# Mutating an antibody Fv against a DUF2283 domain-containing protein

The target, a DUF2283 domain-containing protein: MIETVLDRENINNYLTLAKVIKTLPKQNVWTAYDAEADVLYINFHQPPLIADDSELADDDTLIRYQNDKIIGITILNVSQRSESSGL

The starting Fv: VH: EVQLVESGGALVQPGRSLRLSCAASGFTSPVNIMHWVRQAPGKGLEWVSGINDIGFPIGYADSVKGRFTISRDNAKNSLYLQVNSLRAEDTALYYCVKFAAVKYSGSRSAYVMDYWGQGTLVTVSS VL: DIVMTQFPLSLPVTPGEPASISCRSSQSLLLSNGNNRLDWYLQKPGQSPQLLIYLASNRASGVPDRFSGSGSGTDFTLKISRVEAEDVGVYYCMQSLEGYTFGQGTRLEIK

Predicted starting complex, target first:
Amino acid sequence: MIETVLDRENINNYLTLAKVIKTLPKQNVWTAYDAEADVLYINFHQPPLIADDSELADDDTLIRYQNDKIIGITILNVSQRSESSGL
Amino acid sequence: EVQLVESGGALVQPGRSLRLSCAASGFTSPVNIMHWVRQAPGKGLEWVSGINDIGFPIGYADSVKGRFTISRDNAKNSLYLQVNSLRAEDTALYYCVKFAAVKYSGSRSAYVMDYWGQGTLVTVSS
Amino acid sequence: DIVMTQFPLSLPVTPGEPASISCRSSQSLLLSNGNNRLDWYLQKPGQSPQLLIYLASNRASGVPDRFSGSGSGTDFTLKISRVEAEDVGVYYCMQSLEGYTFGQGTRLEIK
Repeated sequence: MIETVLDRENINNYLTLAKVIKTLPKQNVWTAYDAEADVLYINFHQPPLIADDSELADDDTLIRYQNDKIIGITILNVSQRSESSGL
Repeated sequence: EVQLVESGGALVQPGRSLRLSCAASGFTSPVNIMHWVRQAPGKGLEWVSGINDIGFPIGYADSVKGRFTISRDNAKNSLYLQVNSLRAEDTALYYCVKFAAVKYSGSRSAYVMDYWGQGTLVTVSS
Repeated sequence: DIVMTQFPLSLPVTPGEPASISCRSSQSLLLSNGNNRLDWYLQKPGQSPQLLIYLASNRASGVPDRFSGSGSGTDFTLKISRVEAEDVGVYYCMQSLEGYTFGQGTRLEIK
């Protein structure tokens, strides 16, 4: 495994992330990107809660539910998304 | 077309270890929930362990905690169960189970145990 | 822990007659959206279990309409309107609200 050295560009990307996180209704988030599957997992609990139900949206976003409460979002096909498009 | 093929069951002495495997094929869903359920000869069904839709183990039955470890290889679409310190009461047919997402309302789906393999037999005898 | 209790444990039936199997949970399985986390399975002789009913009352794909599930909260029933020879096997309920717990099973036999 090759460790990535943080430079100013990478730090600026994290600053951009901070601005987005500030606007979210759920700011405690844990994320993992699976590059092989091209999937971003976003969890609202640590450790992640168990999904028993889901909702697949038109934009390849899978909303995860436990006992009818949203517990996370799985974003499919991350690298294939348009840069200039919203969801 | 959907297939679950378990392997790795054997006759072993108490205290030994086995590694159970389940190869899944014919699935195209990005959501991959797989569990182990076992059945002792002449007895009912017992949930053992599972991997949730985001690839994390969800826990273990009290009877196997600390002795069994579940894992999954997403690239090979395979589920594993490392079974250590085997006891006579672990004698069972071990089923691999894959969940289906079944639509019940609009865009909402429930995750259910819809696909079961034929099982792999573990016999623990002195 | 949620305890699942089935009754009866053995159910001899005459072909063509109805059958009813009860399942009781030690805690309510009812969610705020009206769903119950209760599924039913049939294990025919020599076969793996197969899903019959999910969320208490929904038939799984390919399951004949003579099978129906009902109930809510802690008390659930599986009914077979007319038993056929192919219905022989062991029926299990399972809760999926907190972990996964099967009932002890109901053996349906032709008498």

The site centers on an acidic strand, Asp52 to Glu55, and the Pro48 to Ala51 stretch before it, with Tyr41, Tyr65, Asn67 and Asp68 nearby. Antibody residues carry H: or L: and are numbered sequentially along each chain; unprefixed residues belong to the target. At the start, CDR-H3 lies along the acidic strand, CDR-H2 meets Tyr41, Pro48 and Ile50, and CDR-L1 reaches Asp52, Asn67 and Asp68.

All structures and binding outcomes here are computed predictions, with no measurements behind them. Each trial mutates the reference, the best design so far, which changes only when a variant beats it.

## CDR-H3 and the surrounding loops

Trial 1 changes H:aspartate 53 to glutamate, H:arginine 108 to tyrosine and H:alanine 110 to proline. The variant is predicted to bind far less strongly, and no reliable pose emerges. In the reference, H:Arg108 forms a salt bridge with Asp53 and lies against Glu55 and Tyr65. Tyrosine gives up that charge, while proline may distort the neighboring backbone.

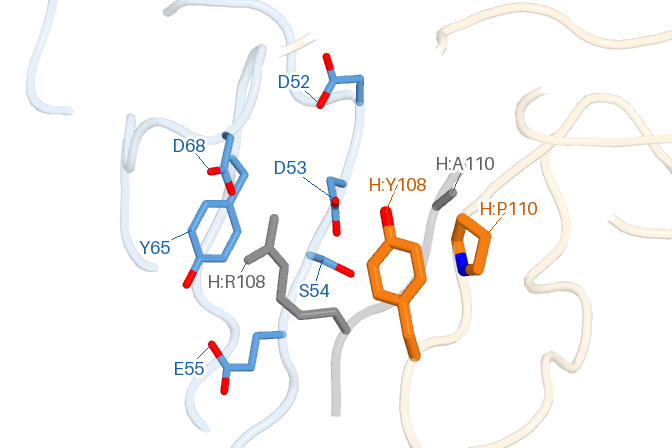
H:Arg108 to tyrosine and H:Ala110 to proline, overlaid on the reference pose near Asp53, Glu55 and Tyr65, with old side chains gray, new ones orange and target residues blue. These views use one predicted model apiece and draw its polar contacts as dashes; the text counts only contacts that most of the models share.

Trial 2 takes H:aspartate 53 to glycine, H:tyrosine 104 to methionine and L:leucine 97 to isoleucine. This leaves the predicted hold on the target much looser, without a dependable pose. H:Tyr104 rests on Asp53 and hydrogen bonds to it, a bond methionine cannot supply. The other two positions make only glancing contacts, though they may contribute.

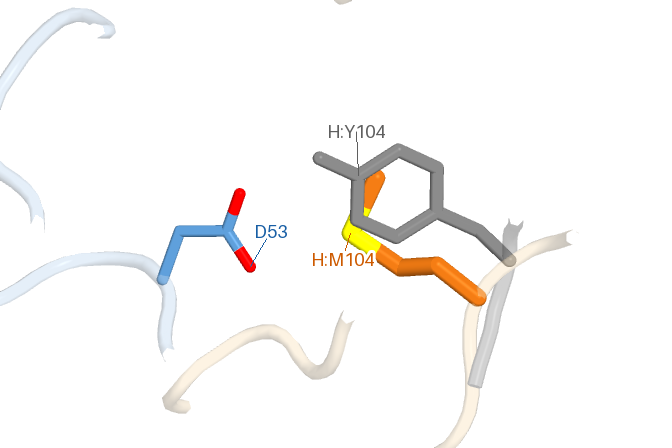
H:Tyr104 to methionine, beside Asp53.

With H:proline 30 to asparagine, H:phenylalanine 56 to valine and L:serine 32 to valine in trial 3, predicted recognition is intact. H:Phe56 loses its packing against Pro48, and none of the new residues touches the target consistently. That ring contact seems dispensable here.

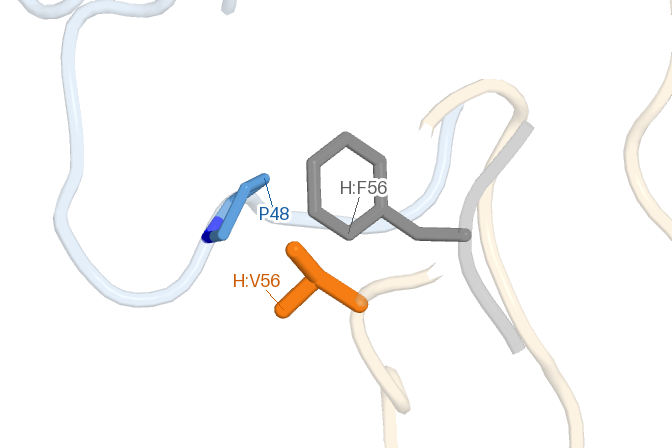
H:Phe56 to valine, beside Pro48.

Trial 4 pairs H:tyrosine 104 to aspartate with H:tyrosine 111 to isoleucine. Predicted binding is far weaker, and the complex cannot be placed with confidence. H:Tyr111 normally covers Ala51 through Ser54, pairs backbones with Asp52 and hydrogen bonds to Ser54. Isoleucine lacks its ring and hydroxyl, and H:Asp104 would face the like-charged Asp53.

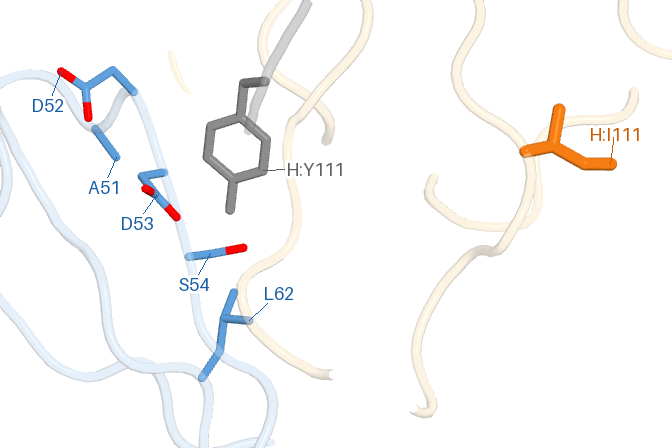
H:Tyr111 to isoleucine, overlaid on the reference pose along Ala51 to Ser54.

Trial 5, H:isoleucine 54 to arginine with H:tyrosine 111 to aspartate, loosens the predicted hold and gives no trustworthy pose. H:Ile54's contact with Tyr41 may be disturbed, but the likelier problem is trading an aromatic ring for a carboxylate beside Asp52 and Asp53.

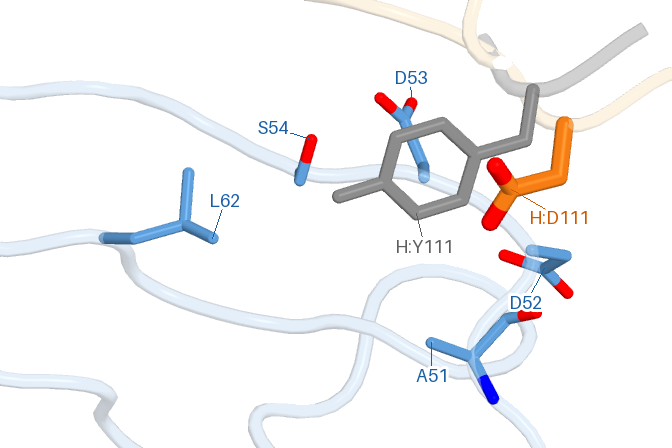
H:Tyr111 to aspartate, along Ala51 to Ser54.

## CDR-H2 and its neighbors

Trial 6 changes H:proline 57 to tryptophan and L:serine 32 to arginine. Predicted recognition is better, and this becomes the reference. Where proline made no lasting contact, H:Trp57 lies against Leu49 and Ile50, while H:Ile58 lets go of Ile50. A broad indole suits these aliphatic side chains and plausibly explains the gain. L:Arg32 only grazes Asp68, as serine did, though its charge may help.

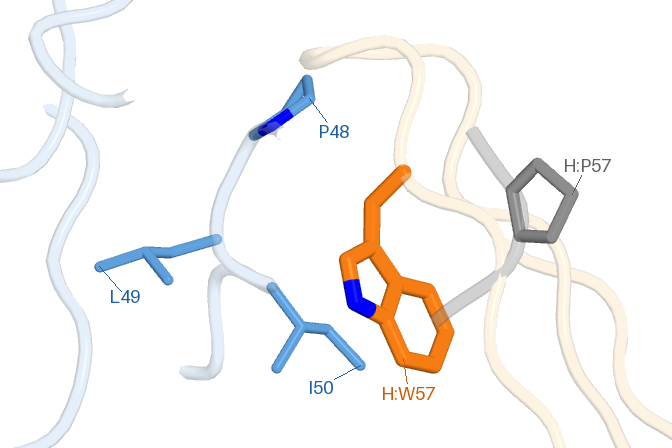
H:Pro57 to tryptophan near Pro48, Leu49 and Ile50, with the old binder overlaid on the new pose.

Trial 7 combines H:aspartate 53 to serine, H:glycine 55 to glutamine and H:tyrosine 104 to arginine. The variant is expected to bind less strongly. Yet H:Ser53 gains a hydrogen bond to Tyr41, and H:Arg104 forms a salt bridge with Asp53. The tyrosine's packing may be worth more than that bridge, or H:Gln55, which finds no partner, may strain a turn that prefers glycine.

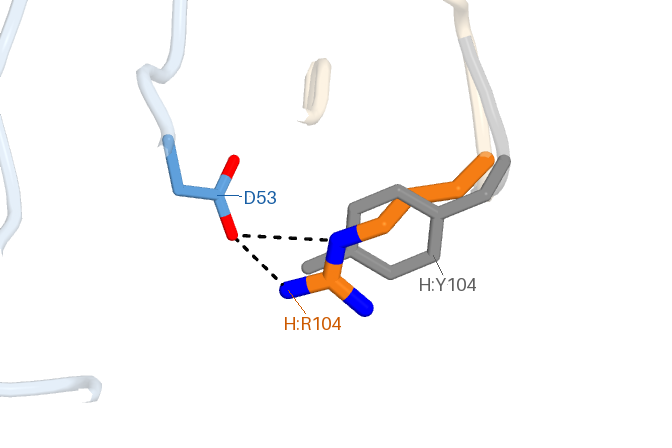
H:Tyr104 to arginine, beside Asp53.

## The acidic strand and the Asn67 edge

In trial 8, H:serine 109 to isoleucine and H:tyrosine 111 to alanine leave the modelled hold much looser, with no credible pose. The original residues pair their backbones with Ser54 and Asp52, respectively. Such bonds can survive a substitution in principle, but alanine removes the ring's packing and isoleucine may crowd the pairing.

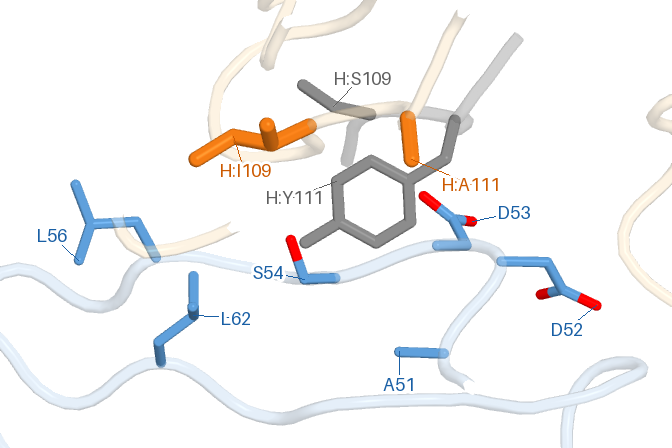
H:Tyr111 to alanine and H:Ser109 to isoleucine, along Ala51 to Ser54 and Leu56.

Trial 9 changes H:phenylalanine 56 to tyrosine, L:leucine 31 to tyrosine and L:leucine 97 to glycine. Predicted recognition is far poorer, and the pose is unresolved. In this reference H:Phe56 sits against Ala32 and Tyr41, and both leucines flank Asn67, with L:Leu97 adding a backbone hydrogen bond. Enlarging one leucine and stripping the other may spoil that fit, though the added H:Tyr56 hydroxyl could also matter.

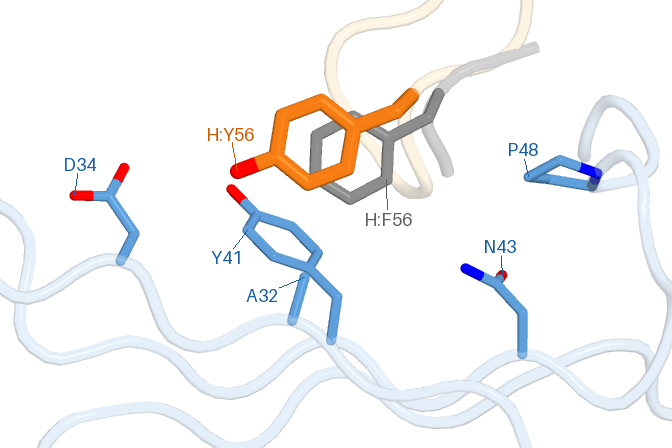
H:Phe56 to tyrosine, near Ala32, Tyr41 and Pro48.

Trial 10 brings H:tyrosine 104 to tryptophan, H:serine 107 to glycine and L:leucine 31 to tryptophan. The variant is predicted to bind far less strongly, and yields no reliable pose. H:Ser107 hydrogen bonds to Glu55 and pairs backbones with Leu56; glycine removes the hydroxyl and adds flexibility. The tryptophans may also be too bulky beside Asp53 and Asn67.

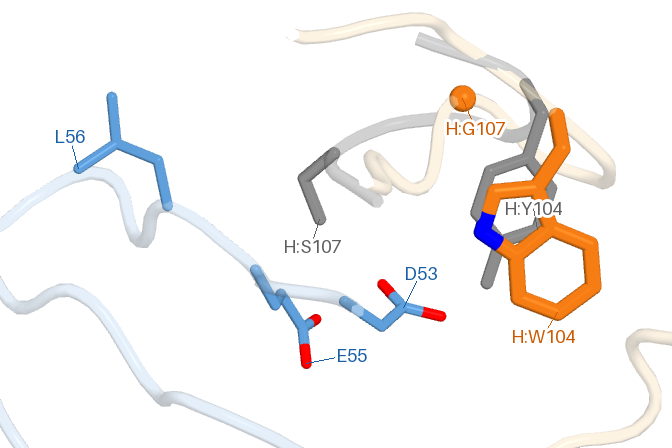
H:Ser107 to glycine and H:Tyr104 to tryptophan, overlaid on the reference pose near Asp53, Glu55 and Leu56.

Trial 11, H:asparagine 52 to valine plus H:serine 109 to glycine, greatly loosens the predicted hold and leaves the pose uncertain. H:Asn52 only brushes Ile50 and Ala51, while H:Ser109 bonds to Ser54 through its backbone, so side-chain contacts explain little. Either residue may help shape its loop.

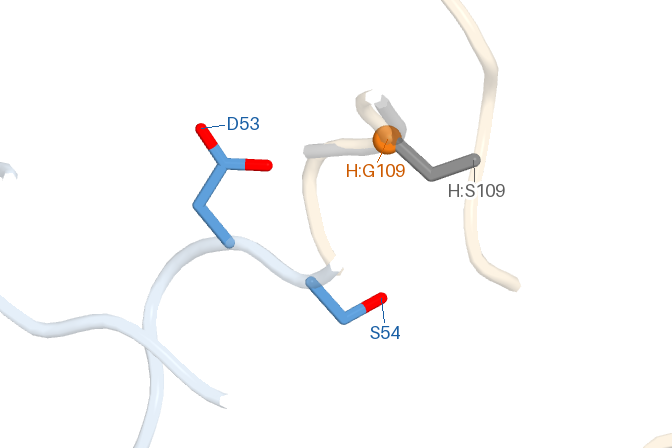
H:Ser109 to glycine, beside Asp53 and Ser54.

With H:asparagine 52 to leucine, H:arginine 108 to threonine and H:tyrosine 111 to arginine in trial 12, predicted recognition is far poorer. No convincing pose remains. Threonine cannot reproduce the salt bridges H:Arg108 now makes with Asp53 and Asp68, and placing a positive charge at H:111 apparently fails to compensate for the changes.

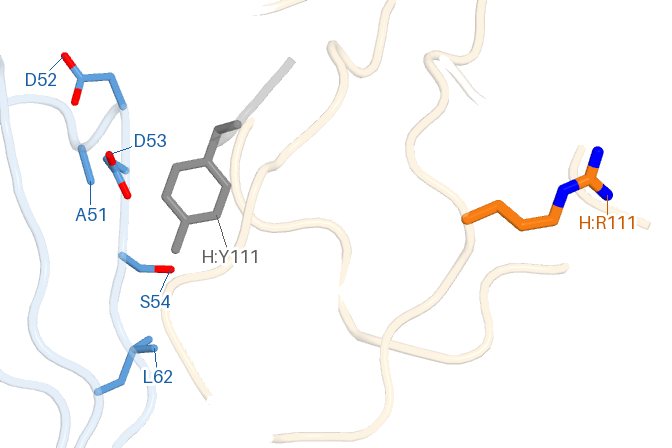
H:Tyr111 to arginine, overlaid on the reference pose along Ala51 to Ser54.

## The Tyr41 face

Trial 13 changes H:asparagine 52 to aspartate, H:isoleucine 54 to methionine and H:tryptophan 57 back to proline. Computed binding is weaker. H:Met54 gains packing on Tyr41 and Asn43, H:Asp52 grazes Pro48, and H:Ile58 returns to Ile50. The indole's cover over Leu49 and Ile50 is gone, however, which supports a role for H:Trp57 without isolating it.

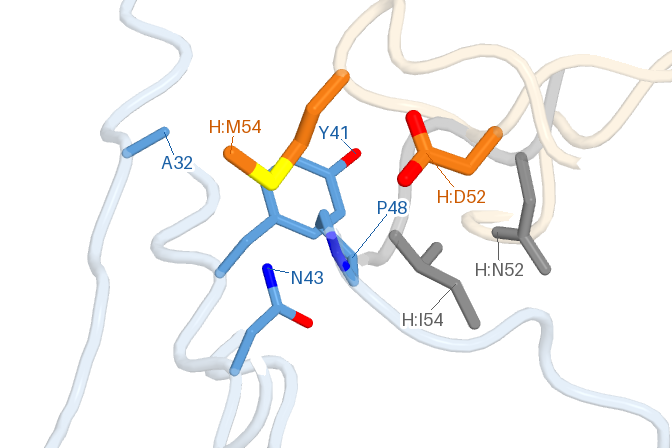
H:Ile54 to methionine and H:Asn52 to aspartate near Tyr41, Asn43 and Pro48, with the old binder overlaid on the new pose.

Trial 14 takes H:isoleucine 54 to tryptophan, H:phenylalanine 56 to methionine and H:tryptophan 57 to valine. The predicted hold stays about as it was. H:Val57 loses Leu49 and Ile50, and H:Met56 trades Ala32 and Tyr41 for Pro48, but H:Trp54 spreads over Ala32, Tyr41, Asn43, Pro48 and Arg64. H:Pro30, H:Asp53 and H:Ile58 also gain contacts, so new packing seems to offset the losses.

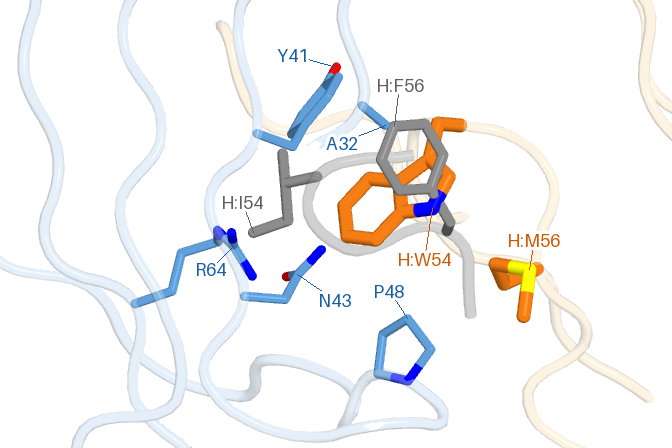
H:Ile54 to tryptophan and H:Phe56 to methionine near Ala32, Tyr41, Pro48 and Arg64, with the old binder overlaid on the new pose.

Trial 15 combines H:isoleucine 54 to arginine, H:serine 109 to arginine and H:tyrosine 111 to alanine. Predicted recognition is far poorer, with no settled pose. Both residues that pair with Asp52 and Ser54 change again, and extra positive charge does not appear to replace their fit.

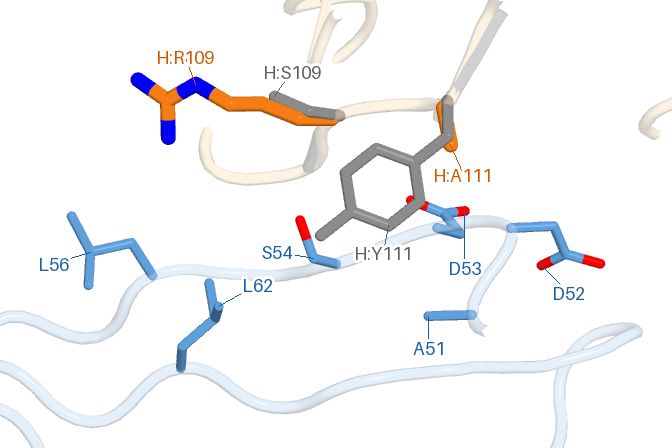
H:Tyr111 to alanine and H:Ser109 to arginine, along Ala51 to Ser54 and Leu56.

Trial 16 changes H:proline 30 to isoleucine, H:isoleucine 54 to arginine and H:serine 107 to threonine. The variant is predicted to bind more strongly, and becomes the reference. H:Ile30 reaches Leu62 and Leu76, a hydrophobic match that proline lacked in the previous reference. H:Arg54 turns a glancing contact with Tyr41 into packing, and H:Thr107 preserves the bonds to Glu55 and Leu56. Credit cannot be divided, but H:Arg54 looks less likely to have caused the losses in trials 5 and 15.

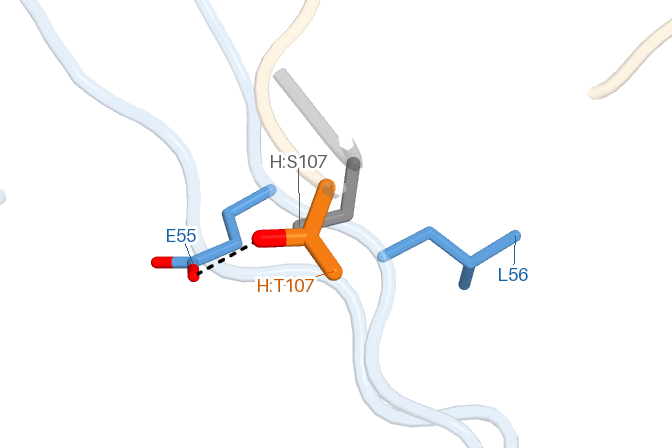
H:Ser107 to threonine, beside Glu55 and Leu56.

## The light chain near Ile50 and Asp52

In trial 17, H:alanine 100 to glycine and L:tyrosine 100 to phenylalanine leave the modelled hold essentially unchanged. L:Phe100 settles against Ile50, which tyrosine only skimmed, and L:Arg37 adds a hydrogen bond to the Asp52 backbone. H:100 stays off the target. The added contacts bring no clear benefit, so neither mutation is kept.

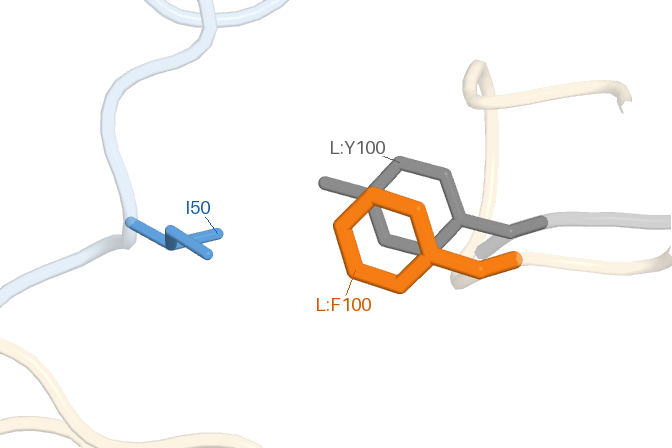
L:Tyr100 to phenylalanine, beside Ile50.

With H:asparagine 52 to aspartate, L:arginine 37 to lysine and L:glutamate 98 to aspartate in trial 18, predicted recognition is better, and all three are kept. L:Lys37 retains the salt bridge to Asp52 with less packing, and neither new aspartate steadily touches the target. Elsewhere, H:Arg54 gains contact with Asp34 and H:Phe56 with Tyr41, while L:Leu97 stops packing against Asn67. The mutated residues' own contacts do not explain the gain; a small repositioning might.

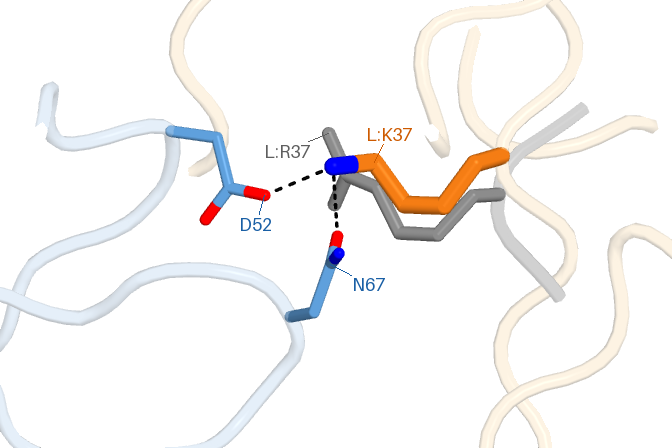
L:Arg37 to lysine, near Asp52 and Asn67.

## What this target wants

The best design overall comes from trial 18: VH: EVQLVESGGALVQPGRSLRLSCAASGFTSIVNIMHWVRQAPGKGLEWVSGIDDRGFWIGYADSVKGRFTISRDNAKNSLYLQVNSLRAEDTALYYCVKFAAVKYSGTRSAYVMDYWGQGTLVTVSS VL: DIVMTQFPLSLPVTPGEPASISCRSSQSLLLRNGNNKLDWYLQKPGQSPQLLIYLASNRASGVPDRFSGSGSGTDFTLKISRVEAEDVGVYYCMQSLDGYTFGQGTRLEIK

It carries H:Ile30, H:Asp52, H:Arg54, H:Trp57, H:Thr107, L:Arg32, L:Lys37 and L:Asp98. It is predicted to bind far better than the start, with moderate confidence in the modelled interface.

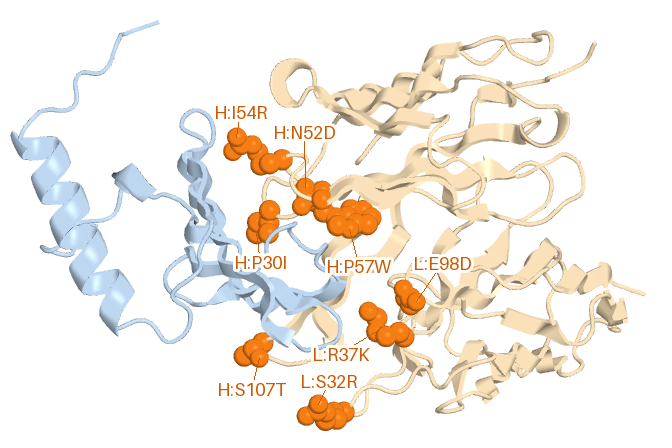
The whole final complex, target pale blue and binder pale orange, with side chains that differ from the start as orange spheres.

The predictions favor preserving CDR-H3 along the acidic strand: tyrosines at H:104 and H:111, arginine at H:108, serine at H:109 and a small hydroxyl side chain at H:107. Every variant altering H:104, H:108, H:109 or H:111 fares worse, though always with other mutations present. Positive charge is favored where it meets a specific carboxylate, as H:Arg108 does with Asp53 and Asp68, L:Lys37 with Asp52, and H:Arg54 with Asp34 in the final model.

Around that core, the predictions favor hydrophobic cover: isoleucine at H:30 for Leu62, tryptophan at H:57 for Leu49 and Ile50, and leucines at L:31 and L:97 beside Asn67. H:54 and H:56 accept more varied side chains. The predictions argue against acids facing the acidic strand, glycine in the backbone-paired stretch of CDR-H3, bulky rings at L:31, and trading either CDR-H3 tyrosine for a positive charge.